# Changing a minibinder against an antibiotic biosynthesis monooxygenase

The target, an antibiotic biosynthesis monooxygenase from Actinomycetota: MIVVTEHRAGDDFLAPATQLLEVLAAAEGFISGQVGRSPDEPDIWIVSTRWRDVGSMRRGFGSFDAKVAAAPVMLSASDRVSAYEVLVQATPGELVDRSSDRA

The starting design, a 77-residue minibinder: SPLEKLKQILENLKDLLSQLEEEGSASEAQEAAFELLAEMPEEYVEAYPEHLNNPEVKEIFAEMDRLKIEIIEIMNQ

Computed backbone of the complex, before any changes:
Amino acid sequence: MIVVTEHRAGDDFLAPATQLLEVLAAAEGFISGQVGRSPDEPDIWIVSTRWRDVGSMRRGFGSFDAKVAAAPVMLSASDRVSAYEVLVQATPGELVDRSSDRA
Amino acid sequence: SPLEKLKQILENLKDLLSQLEEEGSASEAQEAAFELLAEMPEEYVEAYPEHLNNPEVKEIFAEMDRLKIEIIEIMNQ
């Protein structure tokens, strides 16, 4: 599973977004996460996380600590769809069909 | 600490109210943030039942209730 949110915010976004990733990174089934900012539009950010499956994603975001950390990040989120199934994944020299990751 | 987490929830409600007062309406993301924040006093008590009778926690809950009322009024405009 991939969760990606887009945000319009100032430089003070980095701290709460980093704290959210720290909490989520401790959750079972967390794979990776990133906070990114557009170099061309520096008030536009993304928060991206990758999860083993839907269940691990829901448990990770559903914890009390994750909700505390997520709330200030959500205040600037756009209204776009944020949760995605991983259908194809590539790493250096490898391409993998992951359509079976649905749990 | 649990109490500091509760204070953070309170500050998040204050920040949301401030945004809504400035903007005059709520986005879907702000409504989702409110729904998340509004359930957290109950989740706090479930996680830390020993705090149910703590006077500081009760004062924070009372302030949260006032903020929730103000936020709901803006969302219903």

The site ran along a helical stretch of the target, through Phe64, Asp65, Lys67, Val68, Ala71, Pro72, Met74 and Leu75, into a loop carrying Ala77, Ser78 and Asp79. The binder faced it with helices 1 and 2.

All the structures and changes in binding here were computed, and none was measured. Each variant was built on the best design so far, which we will call the template, and compared with it.

## Gln8Leu/Leu37Tyr

Gln8Leu/Leu37Tyr greatly reduced predicted binding. In the template, binder Gln8 lay against target Val68, and binder Leu37 against Ala71. The variant could not be placed reliably on the target. Tyrosine may have been too bulky opposite the helix, but either change could have been responsible.

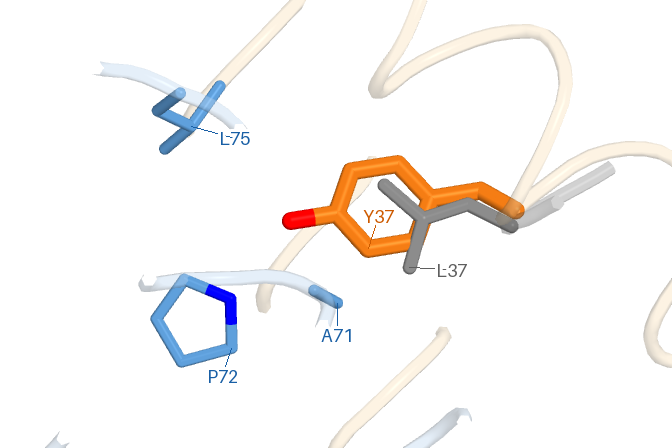
Leu37Tyr near target Ala71, Pro72 and Leu75, with the old side chain in gray, the new one in orange and target residues in blue. Only one of the repeated predictions is pictured each time, with dashes for its possible hydrogen bonds; the text counts only contacts that most of the models share.

## Met40Val/Glu43Lys

Met40Val/Glu43Lys scored below the template. Binder Met40 had spanned target Phe64, Lys67 and Val68, while Glu43 formed a salt bridge with Lys67. No dependable model of the complex emerged. Plausibly valine lacked the reach, or the new lysine repelled the target's.

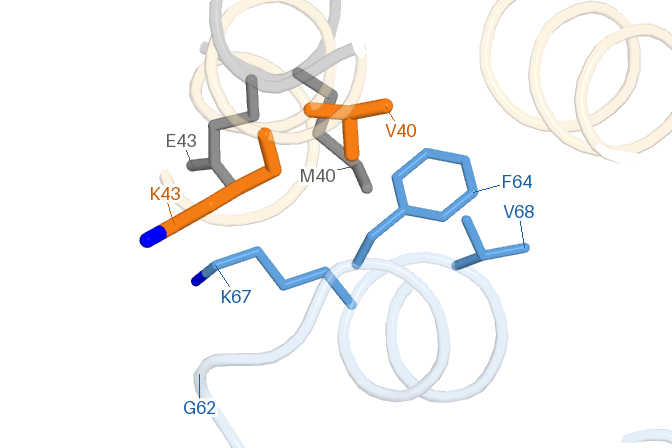
Met40Val/Glu43Lys beside target Gly62, Phe64, Lys67 and Val68.

## Ser27Met/Ala33Tyr

Ser27Met/Ala33Tyr was predicted to be strongly deleterious. Ser27, in a binder loop, had only grazed target Asp79, and Ala33 sat against Met74. The new arrangement was uncertain, though a tyrosine ring might not fit where a methyl group had sufficed.

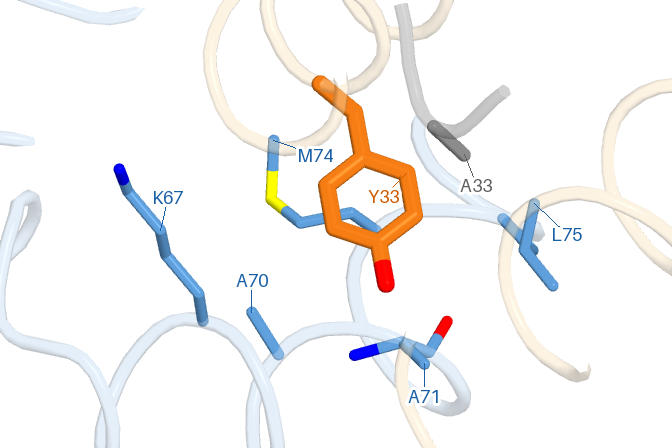
Ala33Tyr with target Lys67, Ala70, Ala71, Met74 and Leu75.

## Lys5Arg/Glu43Leu

With Lys5Arg/Glu43Leu, predicted binding fell sharply. Both original binder residues touched target Phe64 and formed salt bridges, Lys5 with Asp65 and Glu43 with Lys67. Arginine kept its position's charge and leucine did not, which makes position 43 a suspect, but there was no trustworthy structure to check.

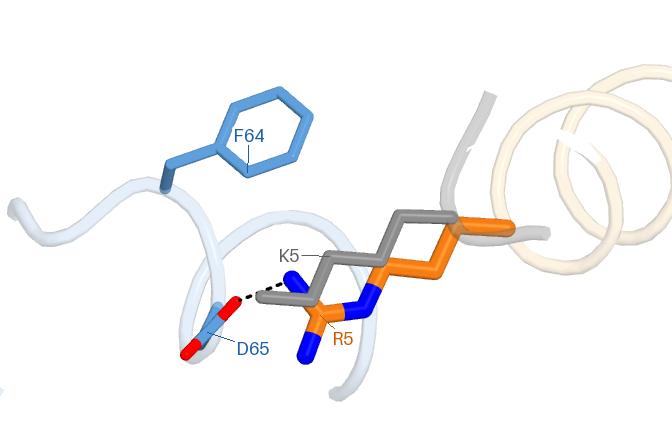
Lys5Arg next to target Phe64 and Asp65.

## Lys5Ala/Leu36Ile

Lys5Ala/Leu36Ile scored far below the template. Alanine could not supply the binder's salt bridge to target Asp65, and isoleucine moved a branch closer to the backbone where Leu36 had met Lys67 and Ala71. With the binder's placement unresolved, either explanation remained possible.

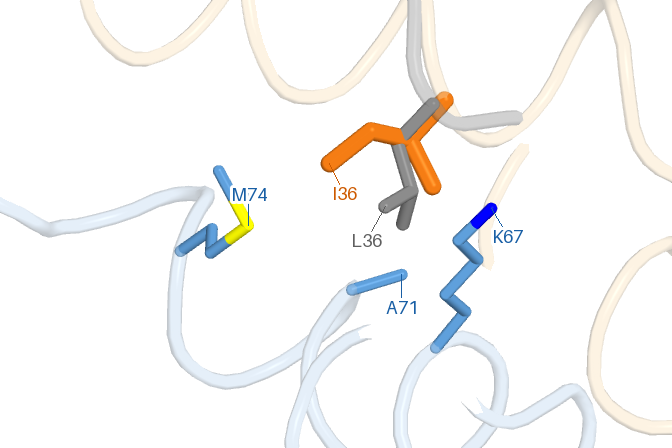
Leu36Ile facing target Lys67, Ala71 and Met74.

## Asp15Leu/Glu28Asp

Asp15Leu/Glu28Asp left predicted binding essentially unchanged. Binder Leu15 rested on target Leu75, which the aspartate had hardly reached. Asp28, however, lost the backbone hydrogen bond to target Asp79 and still put a negative charge beside it. The binder's Leu36 also left Ala71, and its Glu39 lost a salt bridge to Lys67. Gains and losses may have cancelled.

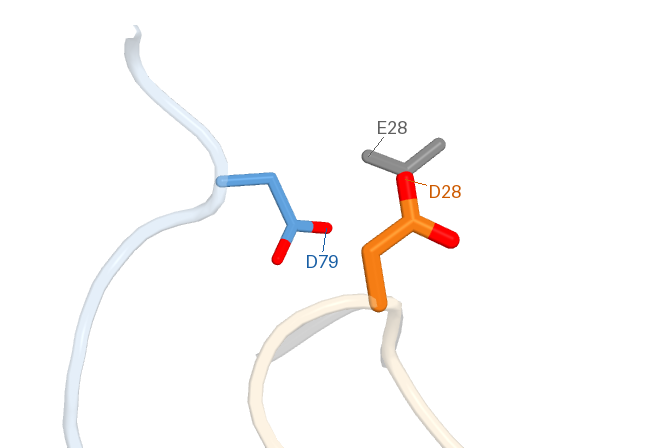
Glu28Asp beside target Asp79.

## Asn12Ser

Asn12Ser improved predicted binding and became the template. Binder Asn12, on helix 1, had pressed against target Ala71 and Pro72, whereas serine only brushed these and Leu75. Binder Leu36 also lost its contact with Ala71. So we had less contact and a better prediction, a result the contacts did not explain.

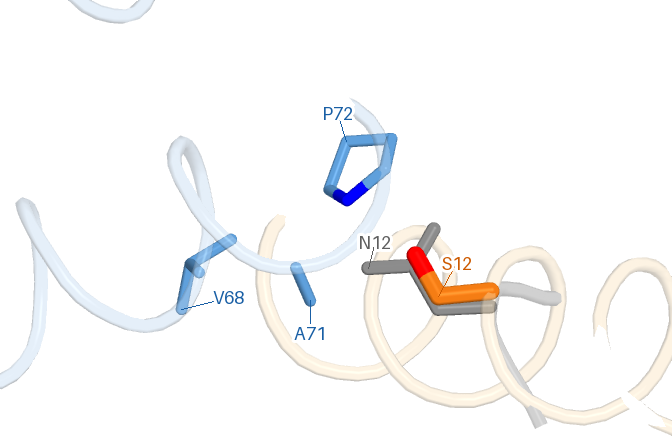
Asn12Ser opposite target Val68, Ala71 and Pro72.

## Gln19Ser/Leu36Arg

Predicted binding was much reduced by Gln19Ser/Leu36Arg. Binder Gln19 had been at the fringe, near target Leu75, while Leu36 lay on Lys67. The complex could not be modelled with confidence. Bringing arginine's positive charge up to that lysine seems the likelier problem.

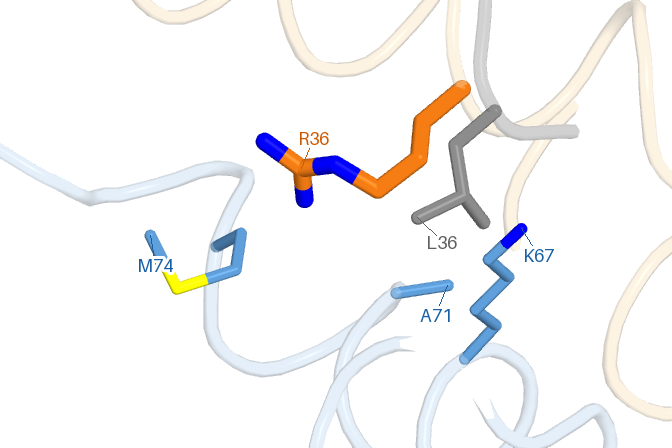
Leu36Arg with target Lys67, Ala71 and Met74.

## Ala29Thr/Tyr44Phe

Ala29Thr/Tyr44Phe was predicted to be neutral. Binder Thr29 kept alanine's contact with target Ala77 and made hydrogen bonds to Asp79 and the backbone of Ser78. Phe44 lay on target Phe64 as the tyrosine had. Binder Tyr48 joined it there, and Gln19 bonded to the backbone of Leu75. The new hydrogen bonds may only have replaced bonds to water.

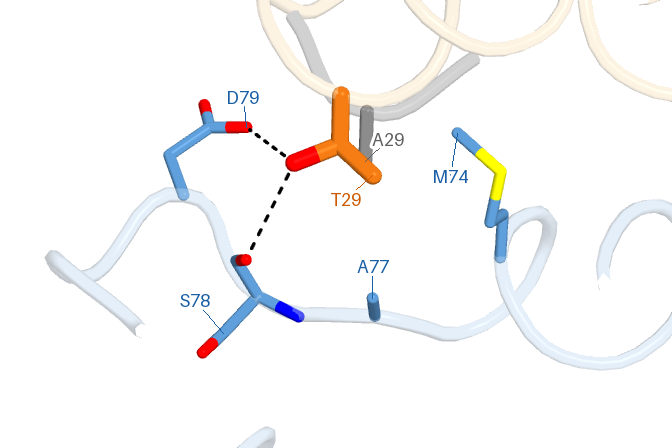
Ala29Thr among target Met74, Ala77, Ser78 and Asp79.

## Leu36Glu/Glu43Ser

Leu36Glu/Glu43Ser came out far below the template. The salt bridge to target Lys67 moved from binder position 43 to 36, while Ser43 still touched Phe64. Binder Lys5 gained contact with Val68, but Ala33 lost Met74. Apparently, a relocated salt bridge could not make up for the leucine's nonpolar packing, the original glutamate, or both.

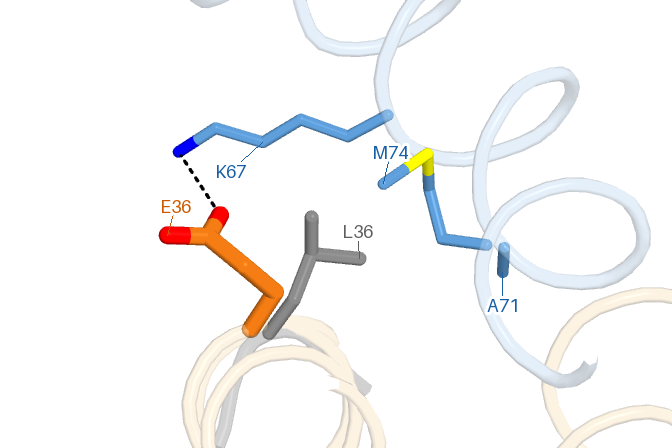
Leu36Glu near target Lys67, Ala71 and Met74.

## Tyr44Phe/Ala47Leu

Tyr44Phe/Ala47Leu was predicted to be beneficial, and both changes were carried forward. Binder Ala47 had made no consistent contact, but leucine reached target Phe64, alongside Phe44 and now Tyr48. Binder Leu36 also regained Ala71. Fuller burial of the target's aromatic ring probably helped. The earlier neutral variant with Tyr44Phe points toward the leucine, although neither change was tested alone.

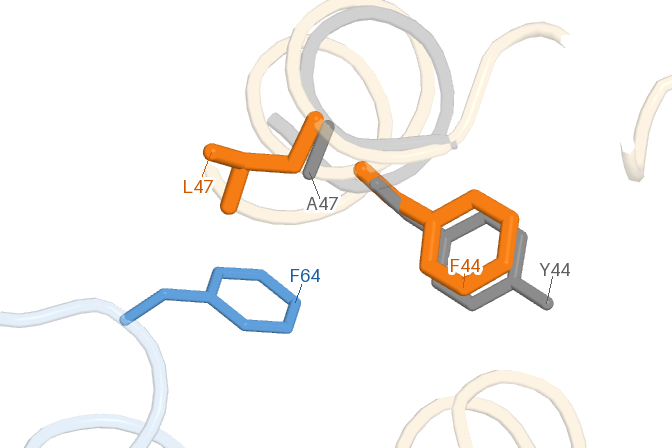
Tyr44Phe/Ala47Leu around target Phe64.

## Glu28Arg/Met40Trp

Glu28Arg/Met40Trp reduced predicted binding by a wide margin. Binder Glu28 had sat against target Asp79, and Met40 among Phe64, Lys67 and Val68. The variant found no convincing position on the target. A rigid indole ring may have overfilled the space occupied by flexible methionine.

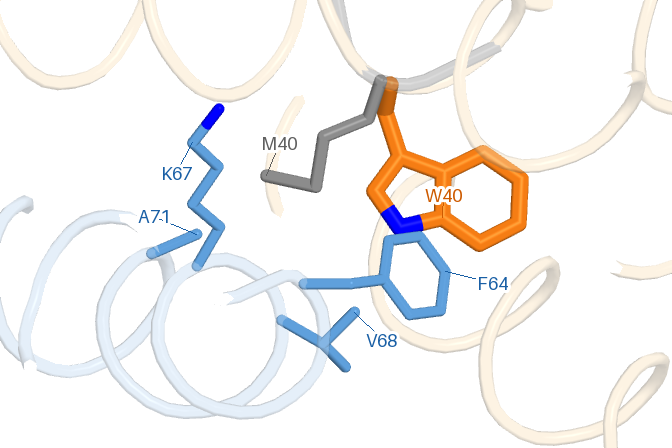
Met40Trp with target Phe64, Lys67, Val68 and Ala71.

## Phe44Asp

Phe44Asp, on its own, was predicted to be highly deleterious. It replaced the binder ring lying on target Phe64 with a short, charged side chain, and no reliable complex resulted. This suggests a need for nonpolar surface here, since a carboxylate is costly to bury against a ring.

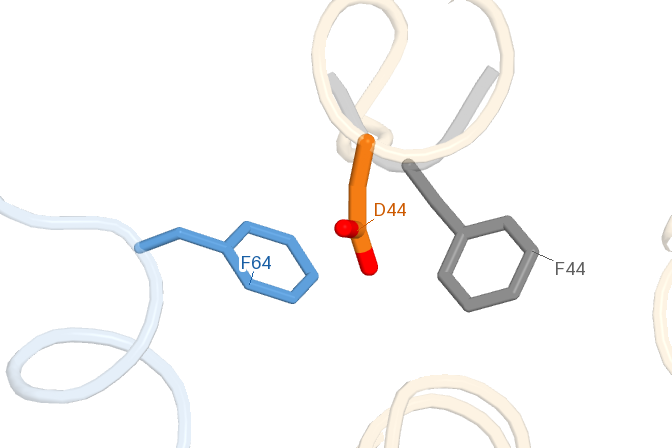
Phe44Asp near target Phe64, with the variant overlaid on the template's pose.

## Glu28Arg

Glu28Arg alone scored about level with the template and was not kept. Arginine preserved the binder's packing and backbone hydrogen bond with target Asp79 and removed the pairing of like charges, but formed no salt bridge. Charge seemed to matter little here, which implicates the tryptophan in Glu28Arg/Met40Trp.

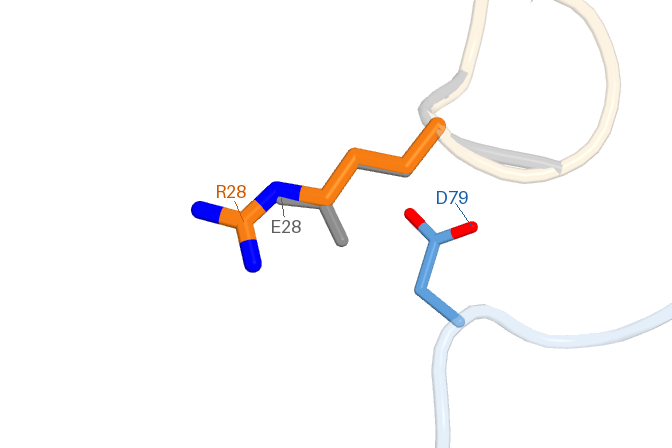
Glu28Arg next to target Asp79.

## Ile9Leu/Ser12Asp

Predicted binding hardly moved with Ile9Leu/Ser12Asp. Binder Leu9 kept target Val68 but lost Phe64, Asp12 settled against Ala71 and Pro72, and binder Leu36 shifted from Ala71 to Met74. Asp12 thus restored the contacts asparagine had made with no evident penalty, so small size alone was a doubtful explanation for serine's earlier gain.

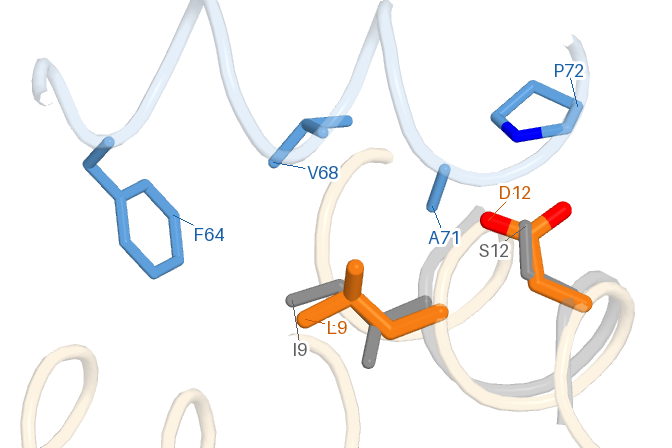
Ile9Leu/Ser12Asp opposite target Phe64, Val68, Ala71 and Pro72.

## Ser12Asp/Glu28Arg

Ser12Asp/Glu28Arg was predicted to be neutral. Binder Asp12 leaned on target Pro72, and Arg28 retained the backbone hydrogen bond to Asp79. New packing of binder Lys5 on Val68 and Glu43 on Lys67 brought no net gain. Both changed positions appeared tolerant.

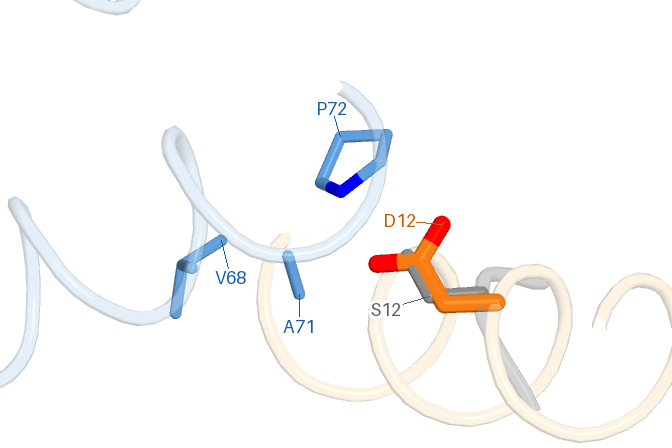
Ser12Asp near target Val68, Ala71 and Pro72.

## Glu28Arg/Leu36Met

Glu28Arg/Leu36Met scored above the template and replaced it. Binder Arg28 held target Asp79 as before, while Met36 kept leucine's contacts with Lys67 and Ala71 and extended to Met74. Because Glu28Arg alone had been neutral on the same template, methionine probably deserved the credit. Its flexible, unbranched chain could apparently cover a stretch that leucine covered only in part.

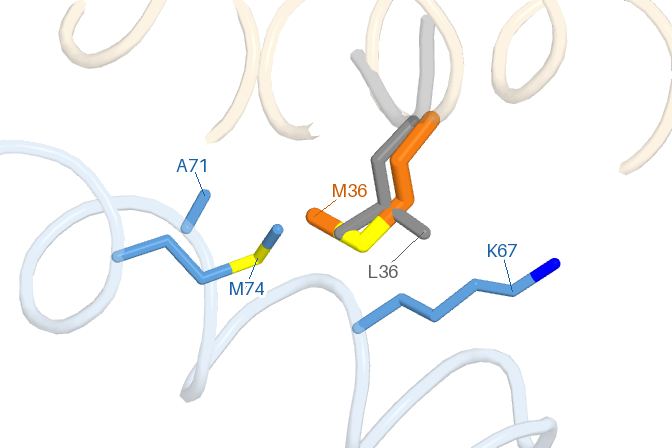
Leu36Met along target Lys67, Ala71 and Met74.

## Ala33Gly/Phe44Gln

Ala33Gly/Phe44Gln caused a large drop in predicted binding and left the binder's placement in doubt. Glycine removed the methyl group that met target Met74 and may have loosened helix 2. Glutamine put a polar group where the binder's ring had covered Phe64, echoing Phe44Asp, though here the two changes could not be separated.

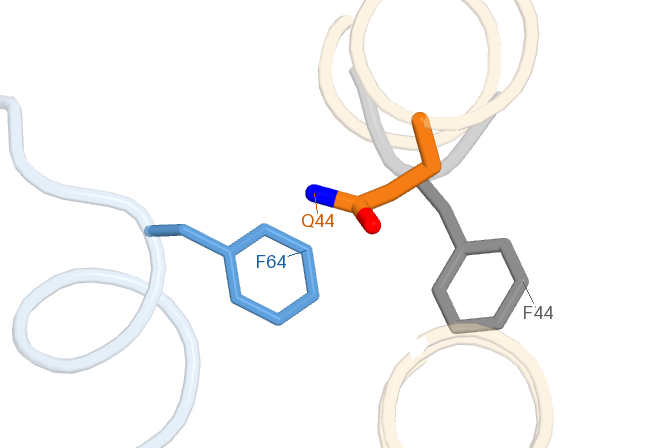
Phe44Gln beside target Phe64.

## Ala29Phe/Glu43Gln

For Ala29Phe/Glu43Gln, predicted binding was reduced. Binder Phe29 kept target Ala77 and reached Thr5 and Ser78, but positions 28 and 29 both lost their backbone hydrogen bonds to Asp79. Gln43 stayed on Phe64 without the salt bridge to Lys67. A new salt bridge from binder Arg28 to Asp79, and a hydrogen bond from Gln19 to the Leu75 backbone, evidently did not compensate.

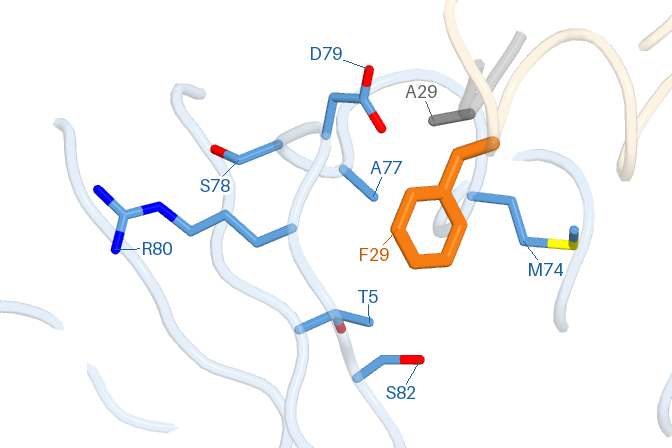
Ala29Phe with target Thr5, Met74, Ala77, Ser78, Asp79, Arg80 and Ser82.

## The resulting design

The best design carried Asn12Ser/Glu28Arg/Leu36Met/Tyr44Phe/Ala47Leu. Its predicted binding was far better than the starting design's, and its interface was modelled with confidence.

Its sequence: SPLEKLKQILESLKDLLSQLEEEGSASRAQEAAFEMLAEMPEEFVELYPEHLNNPEVKEIFAEMDRLKIEIIEIMNQ

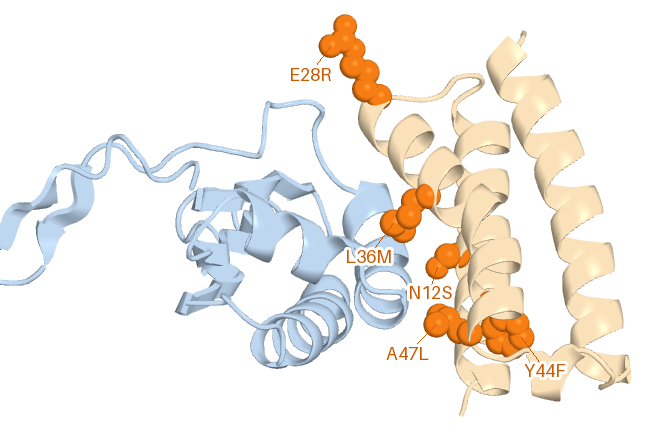
The final complex, with the target in pale blue, the binder in pale orange and side chains that differ from the start as orange spheres.

## What this target wants from a binder

The predictions favored a nonpolar cluster around target Phe64, built from binder Ile9, Met40, Phe44, Leu47 and Tyr48. Further along the target helix, they favored flexible methionine at 36, reaching from Lys67 to Met74, with Ala33 and Leu37 beside it and Leu16 against Leu75.

Among polar contacts, the better designs kept binder Lys5 paired with Asp65, Glu43 paired with Lys67, and the backbone at 28 and 29 bonded to Asp79. Every variant that replaced Lys5 or Glu43 scored lower, though always with a second change. Serine was favored over asparagine at 12, and position 28 accepted either charge.

The clearest thing to avoid was aspartate at 44, against the target's ring. Paired changes also argued, less firmly, against glutamine there, charge at 36, beta-branched residues at 36 or 40, glycine at 33, and large aromatic rings at 29, 33, 37 or 40.